Biochemist: The target is the RNA polymerase sigma factor CnrH from Botrimarina: MPKGEPPEGRHRPEEHLDPETFVSLVVTHETRVRAFIASLMLPASDVDDVFQTACMAAFRKMHDFRCTDQPPDEAFVRWFCTIAKFEVLLYYRKRRSAKVTFSTEVVEEIAELQINSLDRLNYRLEALRACIDALGDKEKMLIRMRYGNGIPVADIAERIGLSANGMYKALERVRARLLSCVKAKLRAEGLG

The starting minibinder, our first reference, is: GSEELKKKAKEAFEEFEKAAKKALEAEELSEEDIEELFRTAAVFEAYYNQYMSIMLNKGFDDSEIIRLKKKALLYLLLYKFKYEEQQ

This is the structural model for those sequences.
């Protein structure tokens, strides 16, 4: 007997995500969503925090999810990344203590490019990786310590002999170079 | 052996997932449902830890079992979120 044939006469209203389906989709696509969040230049530990907050926000809103004319998995990832984008923007606003190295407008521009072309996310991550690899050794070390290991700016500045203000300026220059480099690589590939 | 531990971990996850779905879908959480959730989570975690200890000592990973652990952690996060909203 074939499995999955629905009972005759069953009438169902519009279906929403259930917890099992939501958990399965989140775990299945976790790498893509974490990559999206990480591409917005957060330290690794903050990527975890934002991802968890996005999971909770998306769970609260899971009955709002509507599958459009996209494949269901791709529709889910796009929807979830939109929620994660807002959590990243909130993250940056809350951490505006004295200086902002990226404006929220720049962060949102990158996020929207990635959301609008999620099937090309691998290209963007490869472009970012290549641009990081093209940095000088000191700049790579700064990015790795700040965003890979989550070391506070003051501790990094002490280790390399820069003032805290000098460190923030150095990070801003590196971030601006990475954004320009990634945009140029995507433009060269015709990815706009 | 390690294959028996993997089988037990997968079976324990299935029992945990049933309890978790019930807890997340319930309008009101009974003490019995909460106890079953944490009991089944503890059983899964025990087999998971034993199995992964053996595999890591051999220099192997197991993406299937790691996926079950990730699901379990997410279920527990969502349960905590739901429980706190009801307080």

Where do they meet?

Structural biologist: Binder helices 1 and 3 cover a largely hydrophobic, helical patch of the target, including Val23, Val26, Val27, Met56 and Phe59, with Asp18, Glu20 and Arg60 at its edges. All structures and binding effects here are computed, not measured.

Biochemist: What does the binder mutation K70M do? Lys70 rests against target Val27.

Structural biologist: It scores below the reference. No reliable pose emerges, so I can only suggest that the lysine's charge matters.

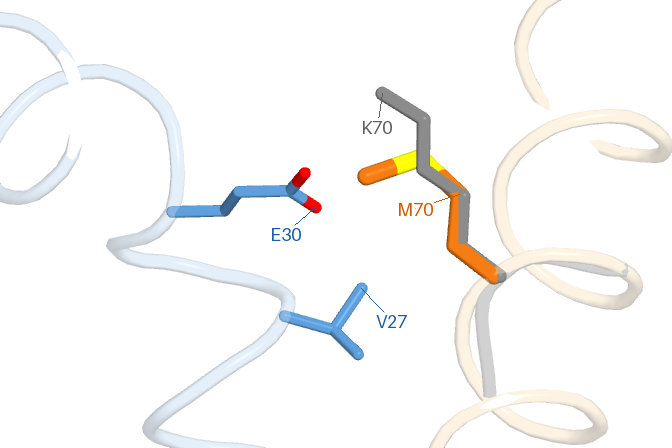
K70M near Val27 and Glu30, with the variant laid onto the earlier pose (old side chain gray, new orange, target blue). Dashes in these pictures mark polar contacts in a single prediction; the text follows the consensus of the predictions, so the two can differ.

Biochemist: And E17S+L74P+L78V? Glu17 touches target Glu20, Leu74 meets Val23, Val26 and Cys55, and Leu78 meets Phe22 and Phe59.

Structural biologist: The calculation disfavors it, and its placement is uncertain. Proline may disrupt helix 3, though the mutations cannot be separated.

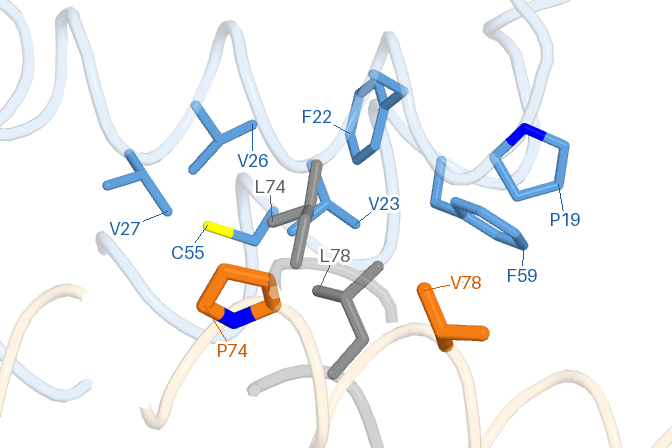
L74P and L78V with target Phe22, Val23, Val26, Cys55 and Phe59.

Biochemist: What about E85Y, where the glutamate forms a salt bridge with target Arg60?

Structural biologist: That is predicted to be advantageous and becomes the reference. Tyr85 makes no lasting target contact, so the contacts leave the gain unexplained.

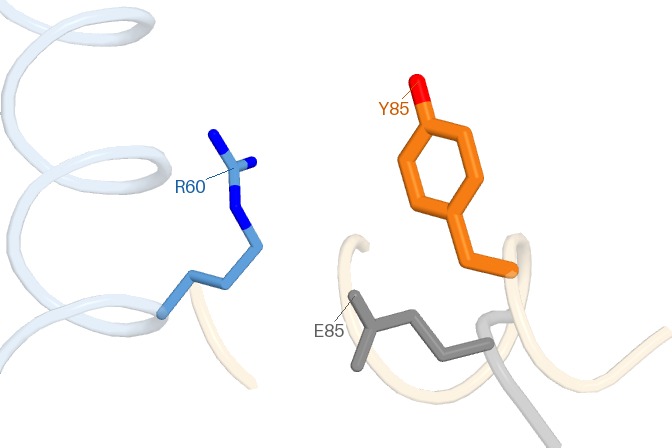
E85Y beside target Arg60.

Biochemist: How does L73Q+F81G+Y85E fare? Of these, only Phe81 steadily touches the target, at Met56.

Structural biologist: It scores far above the reference and replaces it. Glu85 regains its bridge to Arg60, while Gly81 only grazes Met56. Since Glu85 was present at the start, removing bulk at 81 or hydrophobicity at 73 probably contributes.

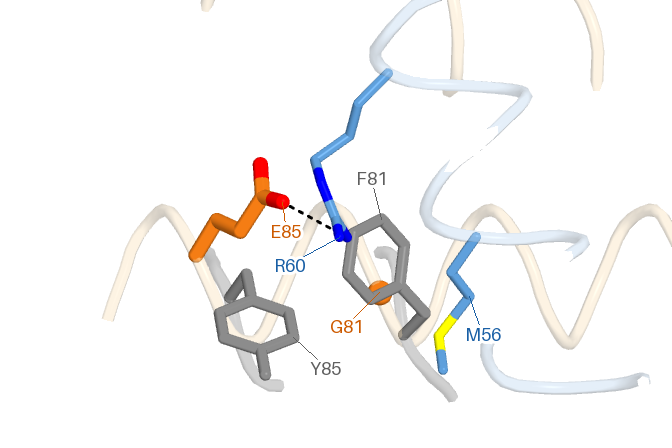
F81G and Y85E with target Met56 and Arg60.

Biochemist: Take L56I+N57R+G59F, at binder positions in helix 2 and the following loop that lack steady target contacts.

Structural biologist: The calculation strongly disfavors it. Ile56 reaches target Met145 and Arg159, Phe59 reaches Lys138 and Ile160, and binder Asp61 pairs with Arg144. These contacts lie outside the main site and may not repay the loss of a flexible loop glycine.

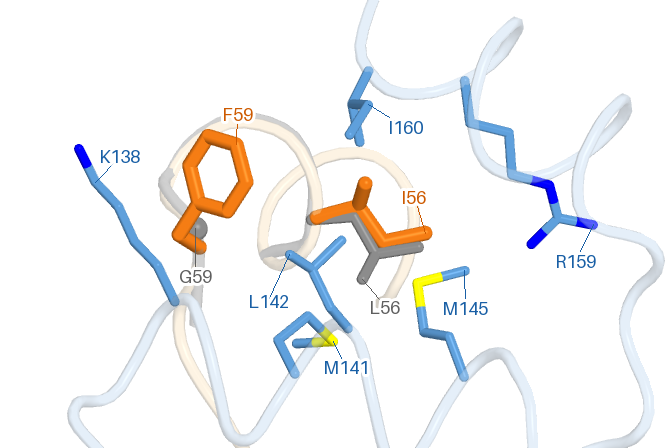
G59F and L56I near target Lys138, Met145, Arg159 and Ile160, with the old binder laid onto the new pose.

Biochemist: And F38Q+L56I? Neither helix 2 residue stays in contact with the target.

Structural biologist: This pair is favored and carried forward as the reference. Both positions remain off the interface, while binder Lys21 gains a salt bridge with target Asp18. Any benefit looks indirect, and neither mutation can take sole credit.

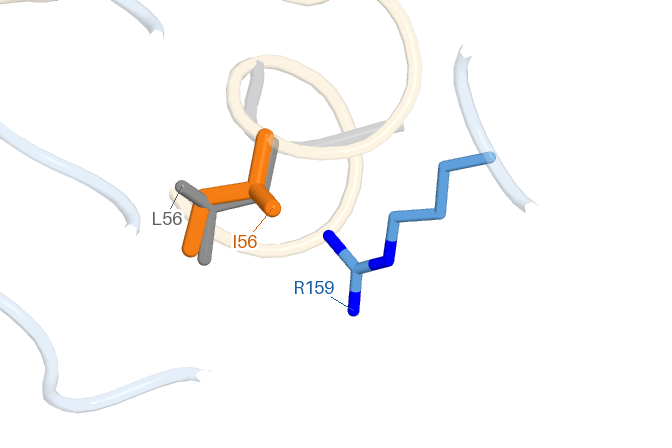
L56I and target Arg159, with the old binder laid onto the new pose.

Biochemist: What of E25V+K71Q+L77A? Glu25 touches target Pro19, Lys71 spans Val23, Ser24 and Val27, and Leu77 lies against Gln52 and Met56.

Structural biologist: It is predicted to be very damaging. Val25 keeps Pro19, but Gln71 loses Ser24, and Ala77 loses Gln52 and hardly reaches Met56. Thinner packing along helix 3 is the likely cost.

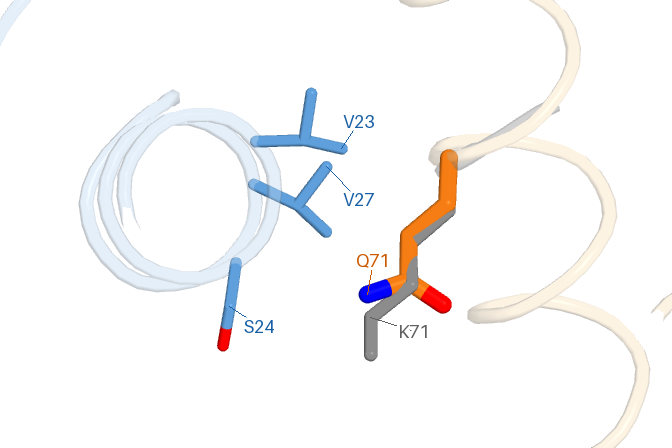
K71Q with target Val23, Ser24 and Val27.

Biochemist: And E25V alone, at the Pro19 contact?

Structural biologist: It is predicted to be tolerated, scoring about level, so the reference stays. Valine still touches Pro19, although binder Leu24 loses that contact and Lys21 loses Asp18. This points to K71Q, L77A or both for the previous drop.

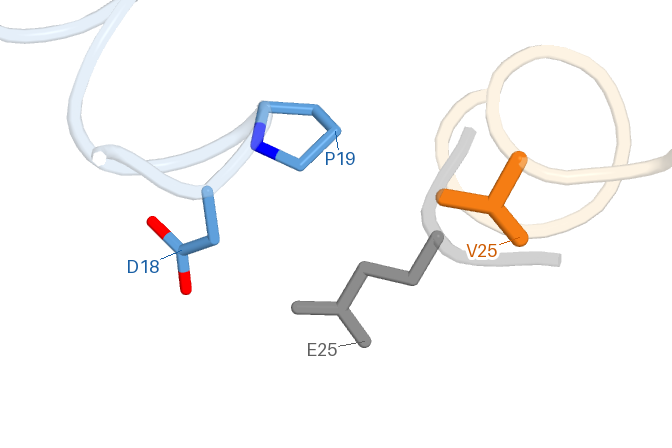
E25V with target Asp18 and Pro19.

Biochemist: Consider E17D+K18E+K71L. Glu17 sits against the like-charged target Glu20, binder Lys18 has no steady partner, and Lys71 covers Val23, Ser24 and Val27.

Structural biologist: That scores far below the reference. Asp17 keeps the charge clash without the packing, Leu71 misses Ser24, and the Lys21 bridge disappears. A more negative helix 1 may suit this acidic edge poorly.

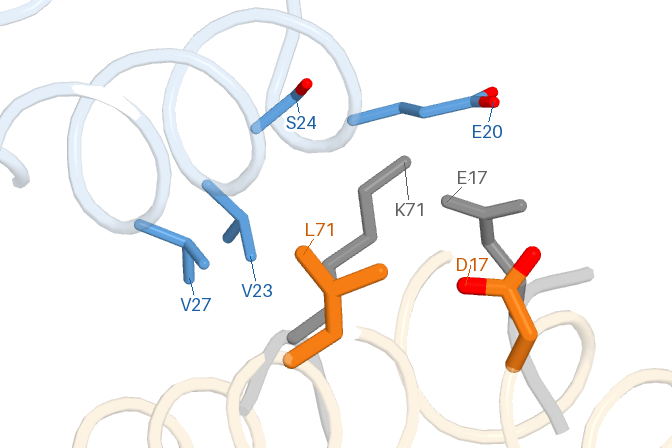
K71L and E17D with target Glu20, Val23, Ser24 and Val27.

Biochemist: How about K70V, at the lysine against target Val27?

Structural biologist: The calculation disfavors it. Valine retains Val27 and adds target Asn149. With methionine also scoring lower, hydrophobic contact seems insufficient here; lysine's charge may complement nearby target Glu30, though no salt bridge is seen.

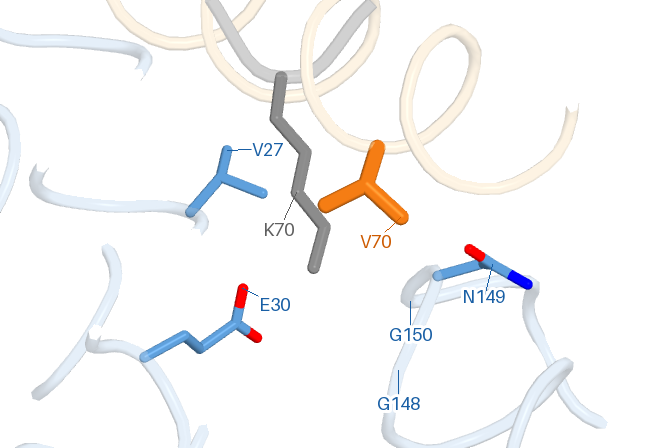
K70V with target Val27, Glu30 and Asn149.

Biochemist: What happens with E17Y+L77Y+L78Y? Glu17 touches target Glu20, Leu77 touches Gln52 and Met56, and Leu78 touches Phe22, Met56 and Phe59.

Structural biologist: The design falls far below the reference. Tyr17 and Tyr77 hydrogen-bond to Glu20 and Gln52, but Tyr78 trades Phe22 and Met56 for Pro19 and Met62, and binder Leu24 loses Phe59. The rings may be too bulky to seat the helices as before.

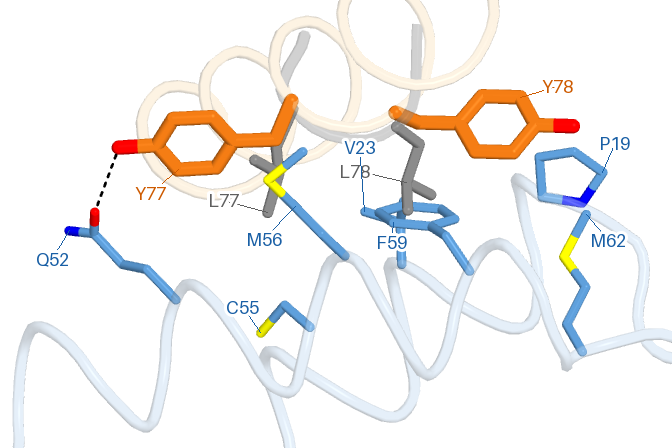
L78Y and L77Y with target Pro19, Gln52, Met56, Phe59 and Met62.

Biochemist: And G59W+K70F+L74V? Binder Gly59 has no steady contact, Lys70 meets target Val27, and Leu74 meets Val23, Val26 and Cys55.

Structural biologist: It is strongly disfavored. Trp59 reaches target Lys138, Met141 and Ile160, Phe70 keeps Val27, and Val74 falls short of Cys55. Losing the charge at 70, leucine's reach or loop flexibility could each contribute.

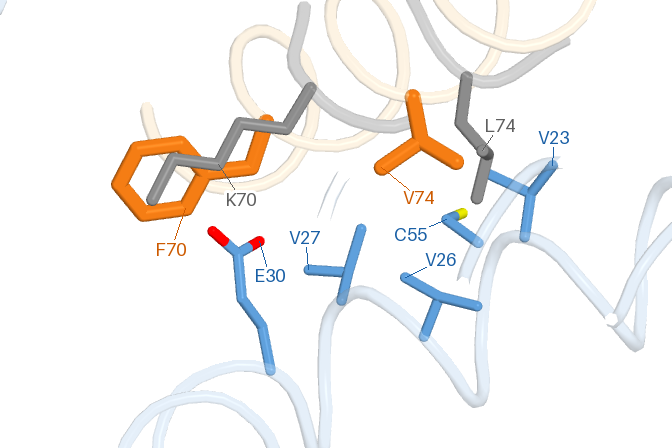
L74V and K70F with target Val23, Val26, Val27, Glu30 and Cys55.

Biochemist: What about I56V+L74K+E85R? Binder Ile56 is off the interface, Leu74 contacts target Val23, Val26 and Cys55, and Glu85 pairs with Arg60.

Structural biologist: It scores below the reference. Lys74 swaps Cys55 for Phe51 and a salt bridge to Glu30, while Arg85 faces the like-charged Arg60. That repulsion, or a charge among hydrophobic residues, probably outweighs the new bridge.

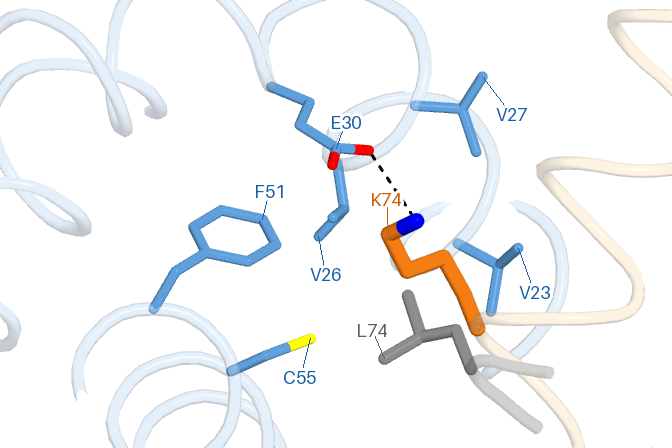
L74K with target Val23, Val26, Glu30, Phe51 and Cys55.

Biochemist: Take E17A+K21P+R67P. Glu17 touches target Glu20, Lys21 pairs with Asp18, and Arg67 lies against Val27 while hydrogen-bonding to Ser24 and Thr28.

Structural biologist: This is predicted to be severely damaging. Ala17 loses contact, and the prolines merely brush the target, without the bridge or hydrogen bonds. They probably distort both binding helices too.

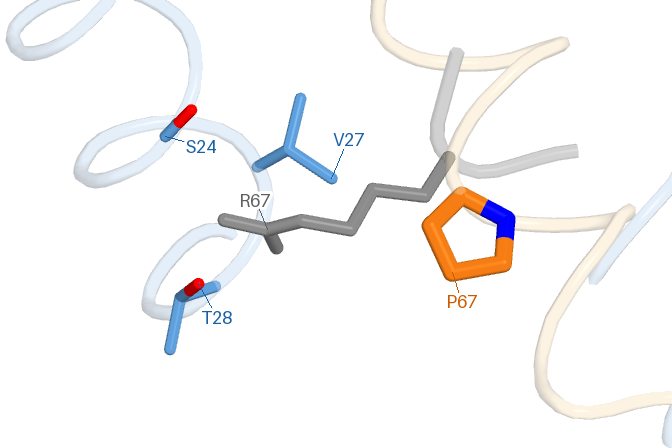
R67P with target Ser24, Val27 and Thr28.

Biochemist: And K71L+G81Q+E85W? Lys71 spans target Val23, Ser24 and Val27, Gly81 grazes Met56, and Glu85 pairs with Arg60.

Structural biologist: The calculation puts it far below the reference. Leu71 again misses Ser24, Gln81 presses against Met56, and Trp85 touches Arg60 without a salt bridge. Every design replacing Lys71 drops sharply, which suggests it matters, but none changes it alone.

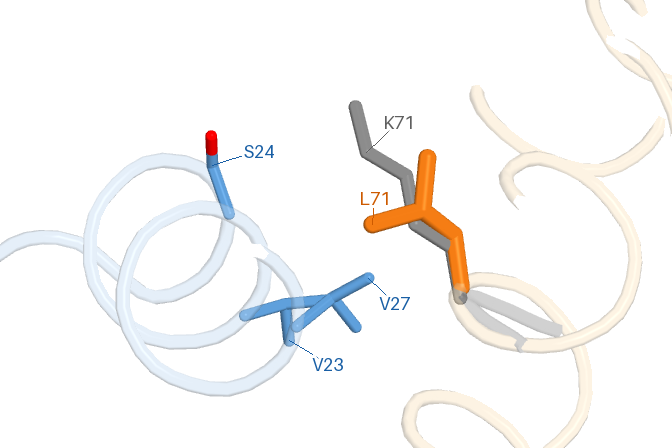
K71L with target Val23, Ser24 and Val27.

Biochemist: Which design is best overall?

Structural biologist: The one carrying F38Q+L56I+L73Q+F81G, which scores far above the start and has a confidently predicted interface: GSEELKKKAKEAFEEFEKAAKKALEAEELSEEDIEELQRTAAVFEAYYNQYMSIMINKGFDDSEIIRLKKKAQLYLLLYKGKYEEQQ

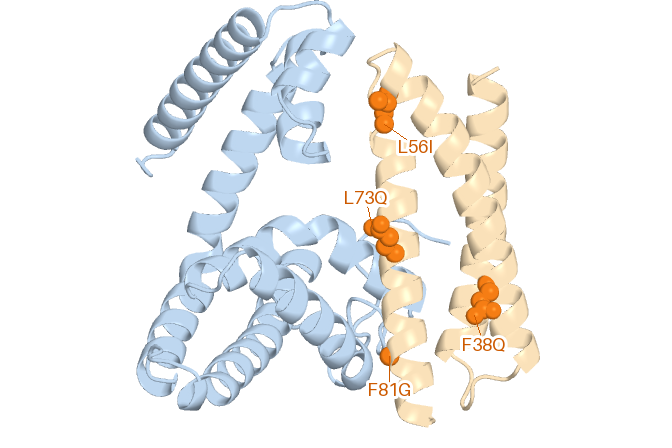
The final complex, target pale blue and binder pale orange, with side chains that differ from the start as orange spheres.

Biochemist: So what does this target want from a binder?

Structural biologist: The predictions favor medium-sized aliphatic side chains over its hydrophobic patch: binder Leu74 on Val23, Val26 and Cys55, Leu77 on Gln52 and Met56, and Leu78 on Phe22, Met56 and Phe59, supported by Leu24 and Tyr75. Around target Val27 they favor long basic residues: Arg67 for its hydrogen bonds, Lys71, and Lys70, which has the clearest single-mutation evidence.

The edges seem more forgiving. Binder position 25 accepts valine, and Glu85 pairs with target Arg60, although tyrosine scores higher in the starting background. Glycine at 81 and glutamine at 38 and 73 appear favorable, but only combinations support them. On similarly combined evidence, the predictions argue against prolines in the binding helices, aromatics at binder positions 59, 77 and 78, shortening Leu74 or Leu77, and a positive charge facing Arg60.